# Tuning a nanobody against a gamma carbonic anhydrase family protein

The surface this nanobody covers is a patch of short strands and connecting loops on a gamma carbonic anhydrase family protein. Isoleucines, a leucine and glycines lie among acidic and basic side chains, so a binder meets both greasy and charged chemistry.

Target sequence: MNAPLILPFGGKTPRIHDSAFVAPGCVIIGDVEIGPQASIWYNCILRADINHIRLGARSNIQDGSVIHVETDYGDGGHPAIIGDDVLIGHMALVHGCTLQDRAFVGMGAIVMDGCVIEGDAMLAAGAMLTPGKRMPSGQLWSGRPAKYMRDLSETDILGMQRGVKGYVHEAGLHAAALKAVAERP

Starting nanobody: QVQLVESGGGLVQAGDSLRLSCAASGLTSSIFYMGWFRQAPGREREFVASISWSGGGTYGTDSVKGRFAISRDNAKNTMYLQMNSLKPEDTAVYYCAATTRVFRDSPYDYWGQGTQVTVSS

The predicted pose of the binder on its target:
Amino acid sequence: MNAPLILPFGGKTPRIHDSAFVAPGCVIIGDVEIGPQASIWYNCILRADINHIRLGARSNIQDGSVIHVETDYGDGGHPAIIGDDVLIGHMALVHGCTLQDRAFVGMGAIVMDGCVIEGDAMLAAGAMLTPGKRMPSGQLWSGRPAKYMRDLSETDILGMQRGVKGYVHEAGLHAAALKAVAERP
Amino acid sequence: QVQLVESGGGLVQAGDSLRLSCAASGLTSSIFYMGWFRQAPGREREFVASISWSGGGTYGTDSVKGRFAISRDNAKNTMYLQMNSLKPEDTAVYYCAATTRVFRDSPYDYWGQGTQVTVSS
């Protein structure tokens, strides 16, 4: 079982809240902060070597996803700022962008530099949000390149919230299961 | 650097309302959370409420839940605290604060000078 690789870089050490879950196979490098009850699932890469990554409370980054950033040349560059209660689906690429509280990134989606996904907005599975785009709250965008598809219903938004809560719960179960395996003779 | 300036404090009667403002300036794009703290005479500074700077999600302590509402105006880089149904125990100096950290209840990086709120019986 491959313990998470947590590396300092450029004088910055990842800071991970004690209540966060980081699964085996993860690589977390440099100026990364991971908030309470957040979860980083199996084989994720968070590389904050040339700018910073911030992941808020109860947010999840699902299996095989990659978070990277764009250089700060004094104007801020493009860090990755991921708010509270965000869901990032399996094998997503999240690069130098802002995901506001309760944003939803579907599995296999790509979010490029300078993008903003507002709270309660959803990027569909497999979609590609091209540089500098802003998705307004309450909208579903899809496609490659991603475009407005429709408004999200109250049921959709509640379902997104249940998904986030489900991952907080599942992280606790996985942490317990991994601890039990590690303690076996 | 980030600079924070509070306003809106004053003397009010129990049951009244006040609205505090905190204007942020400088490198505000680096802020993750902003919050209100208060300190009554002879007591430790305590957390009141916070808001996600980019996402607008809000969090408040139990003692003010339902009575205080935190909000922001993105265009003005200003955070607000609407305080309703004020009680004498709400009397304190209210400070706004900002952090670039994801730890809402840990030490904040930037602080205002404070604004006095006094609630008389």

Residues are numbered sequentially along each chain, without an antibody numbering scheme. Each round mutates the template, meaning the best design so far, and is compared with it. All structures and effects described here are computed predictions of the interface, and none has been measured.

## Round 1: P107E

Pro107, in the nanobody's CDR3 loop, has no steady contact with the target. Replacing it with glutamate is predicted to stabilize the complex, and P107E enters the template.

Glu107 forms a salt bridge with the target's Arg15. The gain probably comes from giving that positive charge a partner without sacrificing an existing contact.

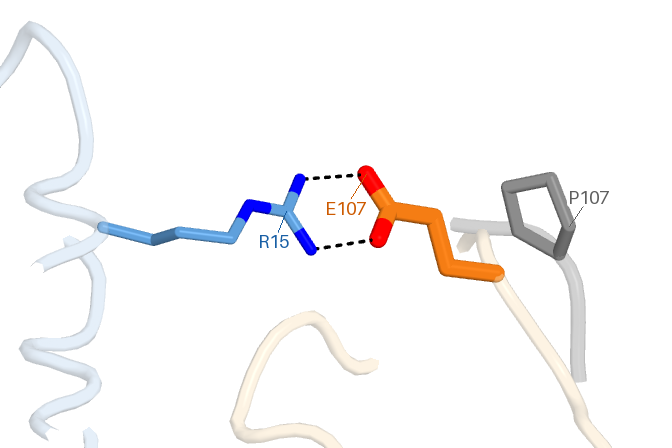
P107E beside the target's Arg15, with the old side chain in gray, the new one in orange and target residues in blue. The close-ups each come from a single predicted structure, whose polar contacts are dashed; some don't hold up in repeat predictions, and the text doesn't count them.

## Round 2: V102S

Val102 of CDR3 packs against the target's Glu33, Ile34, Gly35 and Arg54, and its backbone hydrogen-bonds to Glu33. Serine here is predicted to destabilize the complex severely, so valine stays.

The variant has no reliable docked position. A small, polar serine likely cannot replace the nonpolar surface that valine presses against the target.

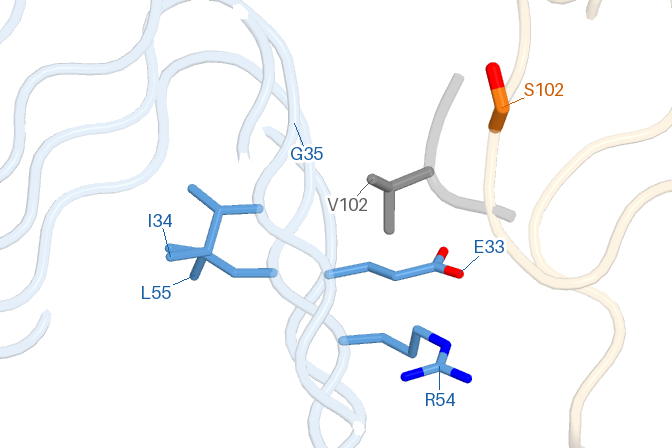
V102S laid onto the template's pose, with target residues Glu33, Ile34, Gly35, Arg54 and Leu55.

## Round 3: Y33H

In CDR1, Tyr33 rests against the target's Asp84 and hydrogen-bonds to it. The change to histidine is predicted to destabilize the complex greatly and is discarded.

His33 makes no lasting contact, and the binder's Val102 loses touch with the target's Ile34. Histidine can donate a hydrogen bond, but it is probably too short to reach where the tyrosine hydroxyl does.

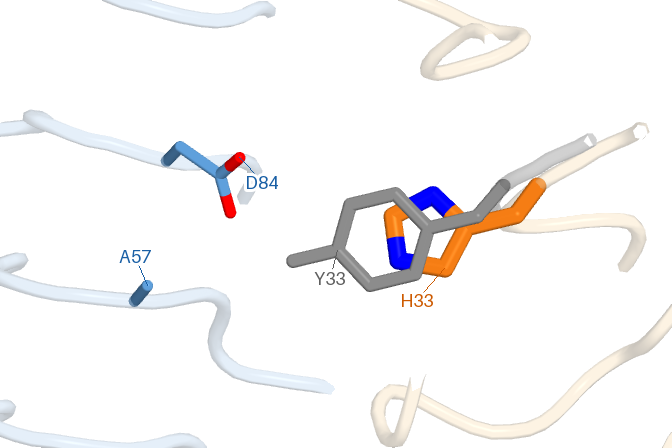
Y33H near the target's Ala57 and Asp84.

## Round 4: V102L

Leucine adds a carbon at the binder's Val102, which lies against the target's Glu33, Ile34, Gly35 and Arg54. The prediction is a strongly destabilized complex, and the template is unchanged.

Leu102 keeps the backbone bond to Glu33 but trades Gly35 for Leu55, while the binder's Tyr33 stops packing against the target's Asp84. Hydrophobicity alone seems insufficient. Leucine branches farther from the backbone than valine, which may shift how the nanobody sits.

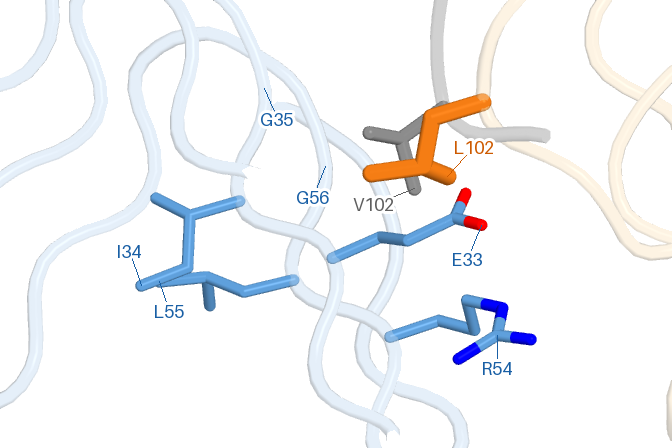
V102L among the target's Glu33, Ile34, Gly35, Arg54 and Leu55.

## Round 5: G55L

Gly55 in CDR2 only grazes the target's Asp101 and Arg102. Putting leucine here is predicted to destabilize the complex by a wide margin, so glycine remains.

Leu55 packs against the target's Asp101 and Gly119, so the new contacts do not explain the loss. The loop may need a backbone shape that glycine adopts more easily than other residues.

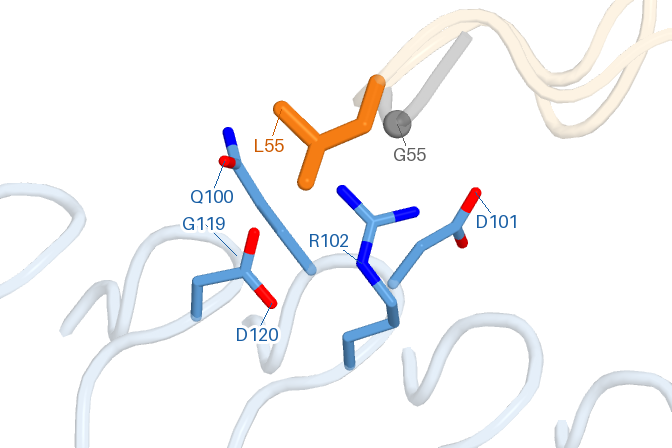
G55L with the target's Asp101, Arg102 and Gly119.

## Round 6: R101H

Arg101 of CDR3 packs on and forms a salt bridge with the target's Glu33, close to the target's Arg15 and Arg54. Histidine in its place is predicted to stabilize the complex, and R101H is carried forward.

His101 still packs on Glu33 and holds it with a hydrogen bond. Being mostly neutral, histidine likely keeps this partner while escaping repulsion from the neighboring arginines.

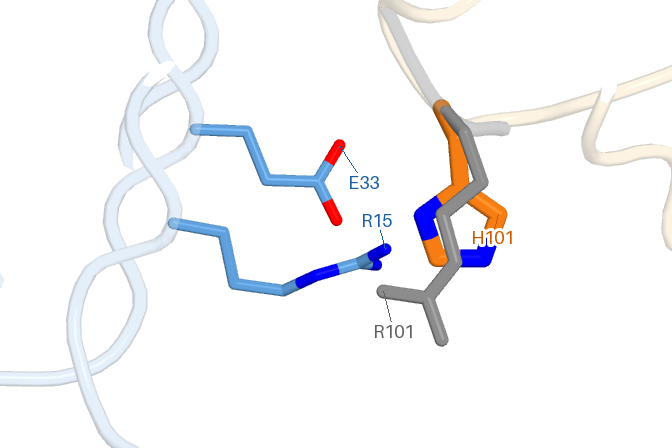
R101H beside the target's Arg15 and Glu33.

## Round 7: S54N and G55I

Both mutations fall in CDR2, where Ser54 touches the target's Gln100 and hydrogen-bonds to Asp101, and Gly55 brushes Asp101 and Arg102. Together they are predicted to destabilize the complex, and neither is kept.

Asn54 has no steady partner, while Ile55 lies against the target's Gly83. Losing the serine's hydrogen bond or the glycine's flexibility could each be responsible.

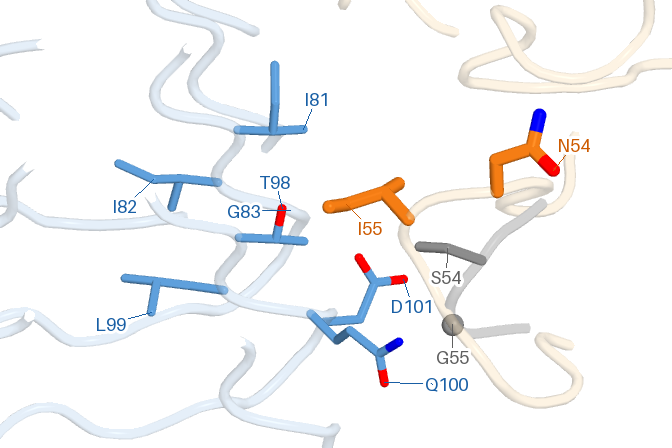
S54N and G55I, with the old binder laid onto the new pose, near the target's Gly83, Gln100 and Asp101.

## Round 8: S54D and G55P

The same binder positions, facing the target's Gln100, Asp101 and Arg102, now become aspartate and proline. This pair is predicted to destabilize the complex sharply and is dropped.

No convincing binding arrangement emerges. Aspartate would bring a negative charge up to the target's Asp101, and proline would constrain the loop, but their effects cannot be separated.

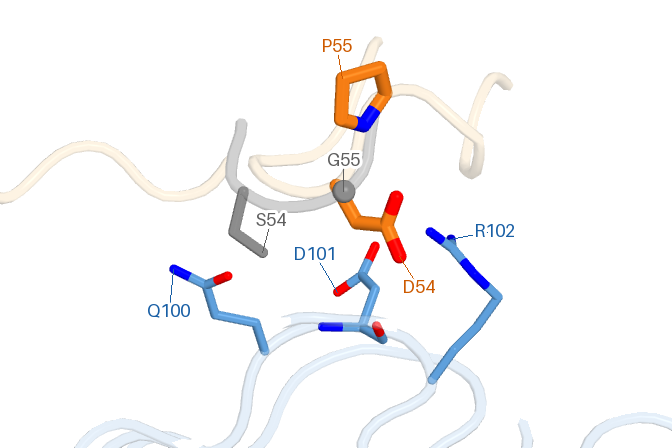
S54D and G55P laid onto the template's pose, with the target's Gln100, Asp101 and Arg102.

## Round 9: F32L and Y33G

In CDR1, Phe32 spreads across the target's Arg54, Gly56, Ile81, Ile82 and Gly83, while Tyr33 holds Asp84. With leucine and glycine in their places, the complex is predicted to be heavily destabilized. The template keeps both rings.

Leu32 reaches only Arg54, and Gly33 has no stable contact. The smaller residues probably leave too much of the patch uncovered, though Phe32's own share is uncertain.

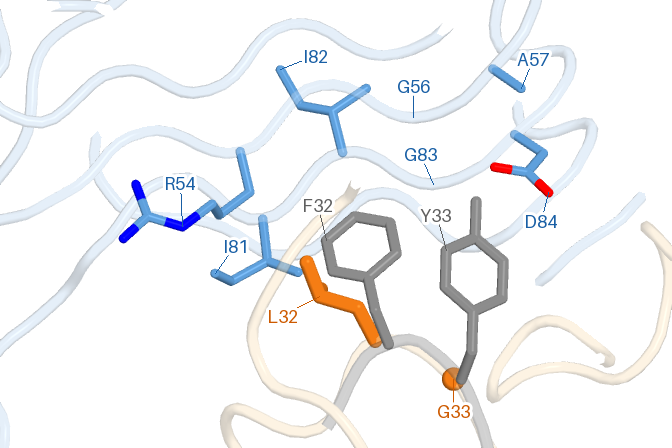
F32L and Y33G with the target's Arg54, Gly56, Ile81, Ile82, Gly83 and Asp84.

## Round 10: V102I

The binder's Val102, seated on the target's Glu33, Ile34, Gly35 and Arg54, becomes isoleucine. Predicted stability is essentially unchanged, and the template retains valine.

Ile102 reproduces valine's packing and backbone bond, although the neighboring Phe103 loses the target's His17. Like valine, and unlike leucine or serine, isoleucine branches at its first side-chain carbon. That shape appears to suit the site.

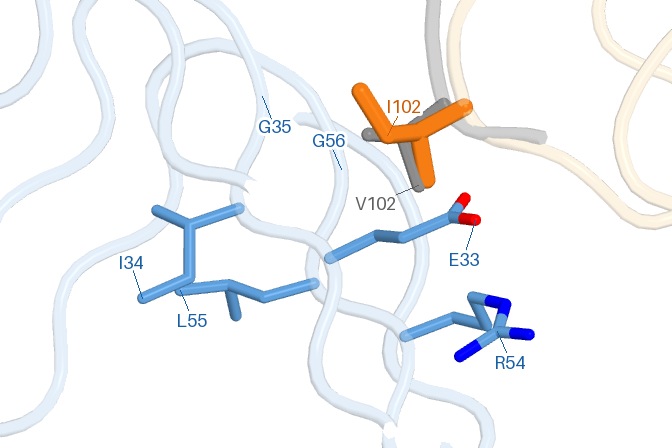
V102I among the target's Glu33, Ile34, Gly35 and Arg54.

## Round 11: S52W and S54A

Ser52 and Ser54 of CDR2 both hydrogen-bond to the target's Asp101, and Ser54 also touches Gln100. A large destabilization is predicted when they become tryptophan and alanine, so both serines stay.

The model cannot place this variant with confidence. Both hydroxyls are gone, and tryptophan may also be too bulky for the space.

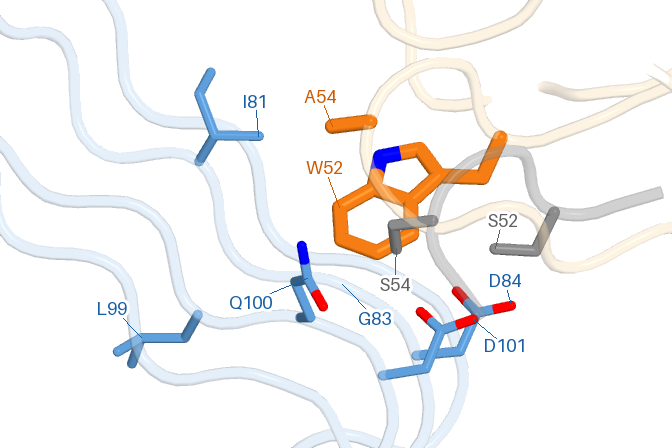
S52W and S54A near the target's Asp84, Gln100 and Asp101.

## Round 12: G55D

Aspartate replaces the binder's Gly55, which lightly touches the target's Asp101 and Arg102. The mutation is predicted to destabilize the complex and is set aside.

Asp55 forms a salt bridge with Arg102 but also presses against the negative Asp101, and the binder's Phe32 loses the target's Ile82. Repulsion may offset the bridge. Since uncharged leucine also fares poorly, losing glycine is a plausible common cause.

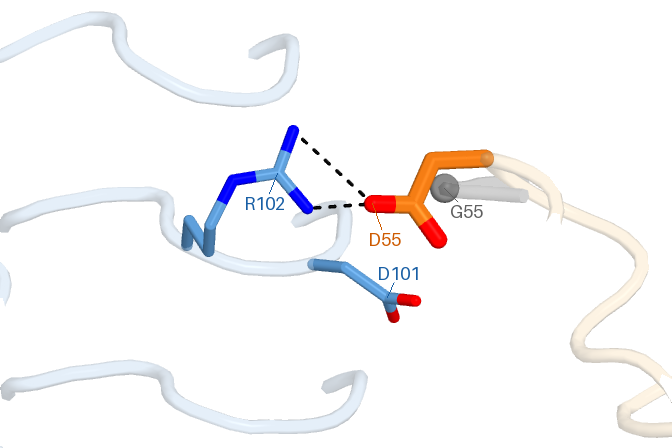
G55D beside the target's Asp101 and Arg102.

## Round 13: H101K

The template's His101 packs against and hydrogen-bonds to the target's Glu33. Lysine here is predicted to destabilize the complex, so histidine is retained.

Lys101 only skims the target's Arg15 and Glu33, and the binder's Phe103 comes away from Glu33. As with the original arginine, a positive charge seems poorly suited to a spot so near Arg15.

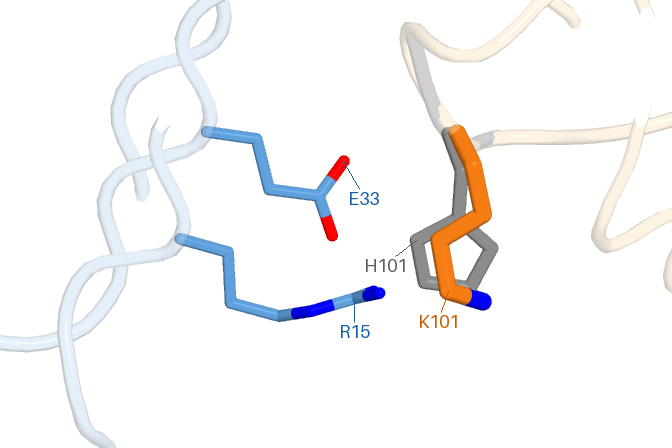
H101K with the target's Arg15 and Glu33.

## Round 14: G55R and F103M

Gly55 of CDR2 sits at the fringe of the target's Asp101 and Arg102, while Phe103 of CDR3 packs on Arg15, His17 and Glu33. The combined change is predicted to destabilize the complex substantially and is not adopted.

Arg55 hydrogen-bonds to the target's Gln100, packs on Gln100 and Asp101, and forms a salt bridge with Glu118. Met103 retains only His17. The new polar contacts apparently cannot make up for losing the glycine, the aromatic ring or both.

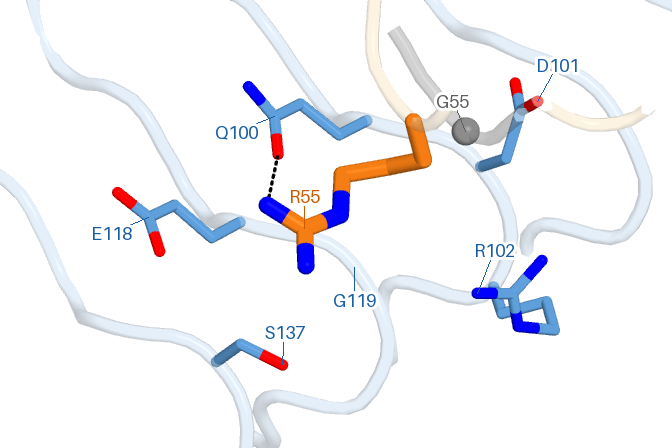
G55R with the target's Gln100, Asp101, Arg102 and Glu118.

## Round 15: Y33L

Leucine takes the place of the binder's Tyr33, which packs on and hydrogen-bonds to the target's Asp84. The complex is predicted to be greatly destabilized, and tyrosine stays.

Leu33 finds no steady partner. The binder's Phe32 also loses the target's Ile82, and Val102 loses Ile34 and Gly35. Together with the histidine result, this suggests that tyrosine's long reach to Asp84 helps seat the wider interface.

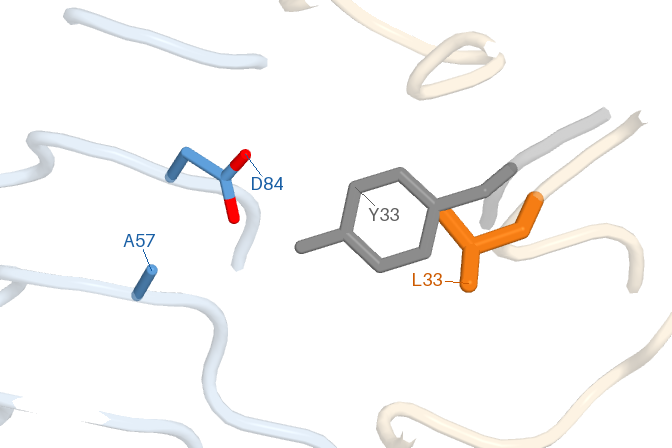
Y33L near the target's Ala57 and Asp84.

## Round 16: S52N and F103L

The binder's Ser52 hydrogen-bonds to the target's Asp101, and its Phe103 lies on Arg15, His17 and Glu33. Asparagine and leucine at these positions are predicted to destabilize the complex strongly, leaving the template as it is.

Asn52 bonds to both Asp84 and Asp101, and Leu103 keeps Arg15 and His17 but not Glu33. The binder's Val102 also slips off Ile34 and Gly35. That disturbed packing may outweigh the added hydrogen bond, though either mutation could cause it.

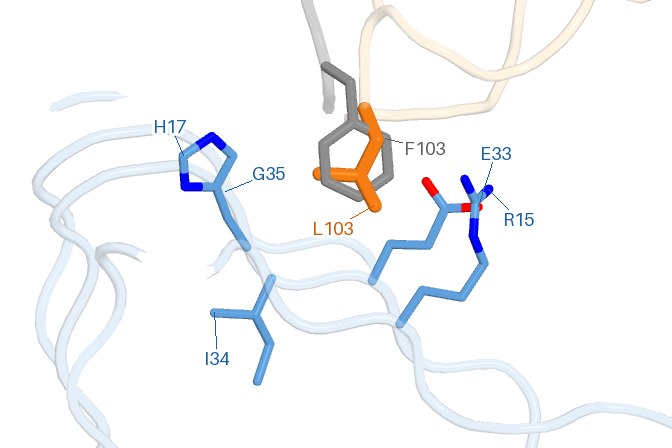
F103L with the target's Arg15, His17, Glu33, Ile34 and Gly35.

## Round 17: G57S and R104S

Gly57 in CDR2 has no steady target contact in the template. Arg104 in CDR3 forms a salt bridge with the target's Asp84 but lies near the positive Arg58. Changing both to serine is predicted to stabilize the complex, and the pair joins the template.

Ser57 packs on and hydrogen-bonds to Asp84, and the binder's Tyr59 now hydrogen-bonds to Arg58 and Asp84. Ser104 has no steady contact, and Phe103 leaves Glu33. Neutral hydroxyls may suit this mixed-charge spot better than arginine, but neither mutation can be credited alone.

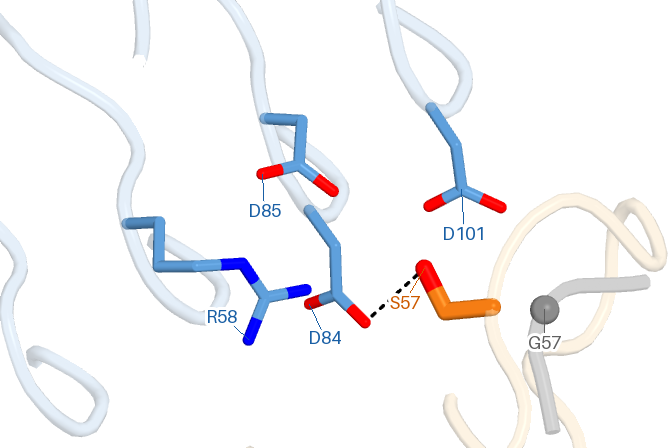
G57S with the target's Arg58, Asp84, Asp85 and Asp101.

## The resulting design

The best design carries G57S, R101H, R104S and P107E. It is predicted to form a far more stable complex than the starting nanobody, with a confidently modelled interface.

Final nanobody: QVQLVESGGGLVQAGDSLRLSCAASGLTSSIFYMGWFRQAPGREREFVASISWSGGSTYGTDSVKGRFAISRDNAKNTMYLQMNSLKPEDTAVYYCAATTHVFSDSEYDYWGQGTQVTVSS

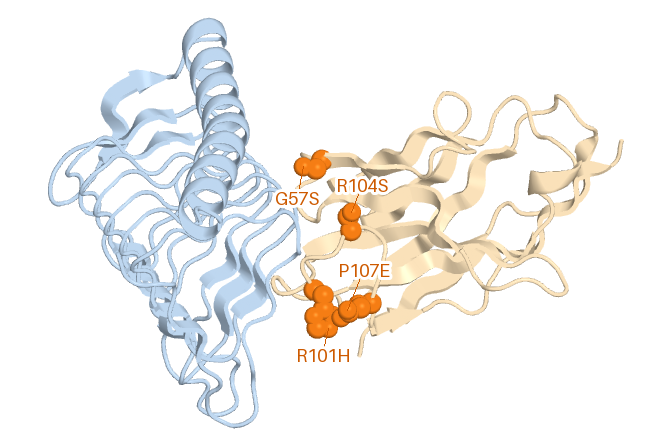
The final complex, with the target in pale blue, the binder in pale orange and side chains that differ from the start as orange spheres.

## What this target wants

The predictions favor valine or isoleucine at binder position 102, against the target's Glu33, Ile34, Gly35 and Arg54, and tyrosine at binder position 33, reaching Asp84. The binder's Phe32 covers the patch around Ile81, and Phe103 lies on Arg15 and His17. Both rings look worth keeping, although each was changed only alongside another mutation.

In CDR2, the predictions favor keeping Gly55 and the serines at 52 and 54 that hold the target's Asp101. The binder's Ser57 and Tyr59 supply further hydroxyls to Asp84, in combination with a small, neutral residue at 104. In CDR3, they favor histidine at 101 for the target's Glu33 and glutamate at 107 for Arg15.

The changes they disfavor are positive charges close to the target's arginines, a shorter residue at binder position 33, serine or leucine at 102, and every side chain tried at 55. A new salt bridge or hydrogen bond does not guarantee a predicted gain, especially when existing packing is disturbed.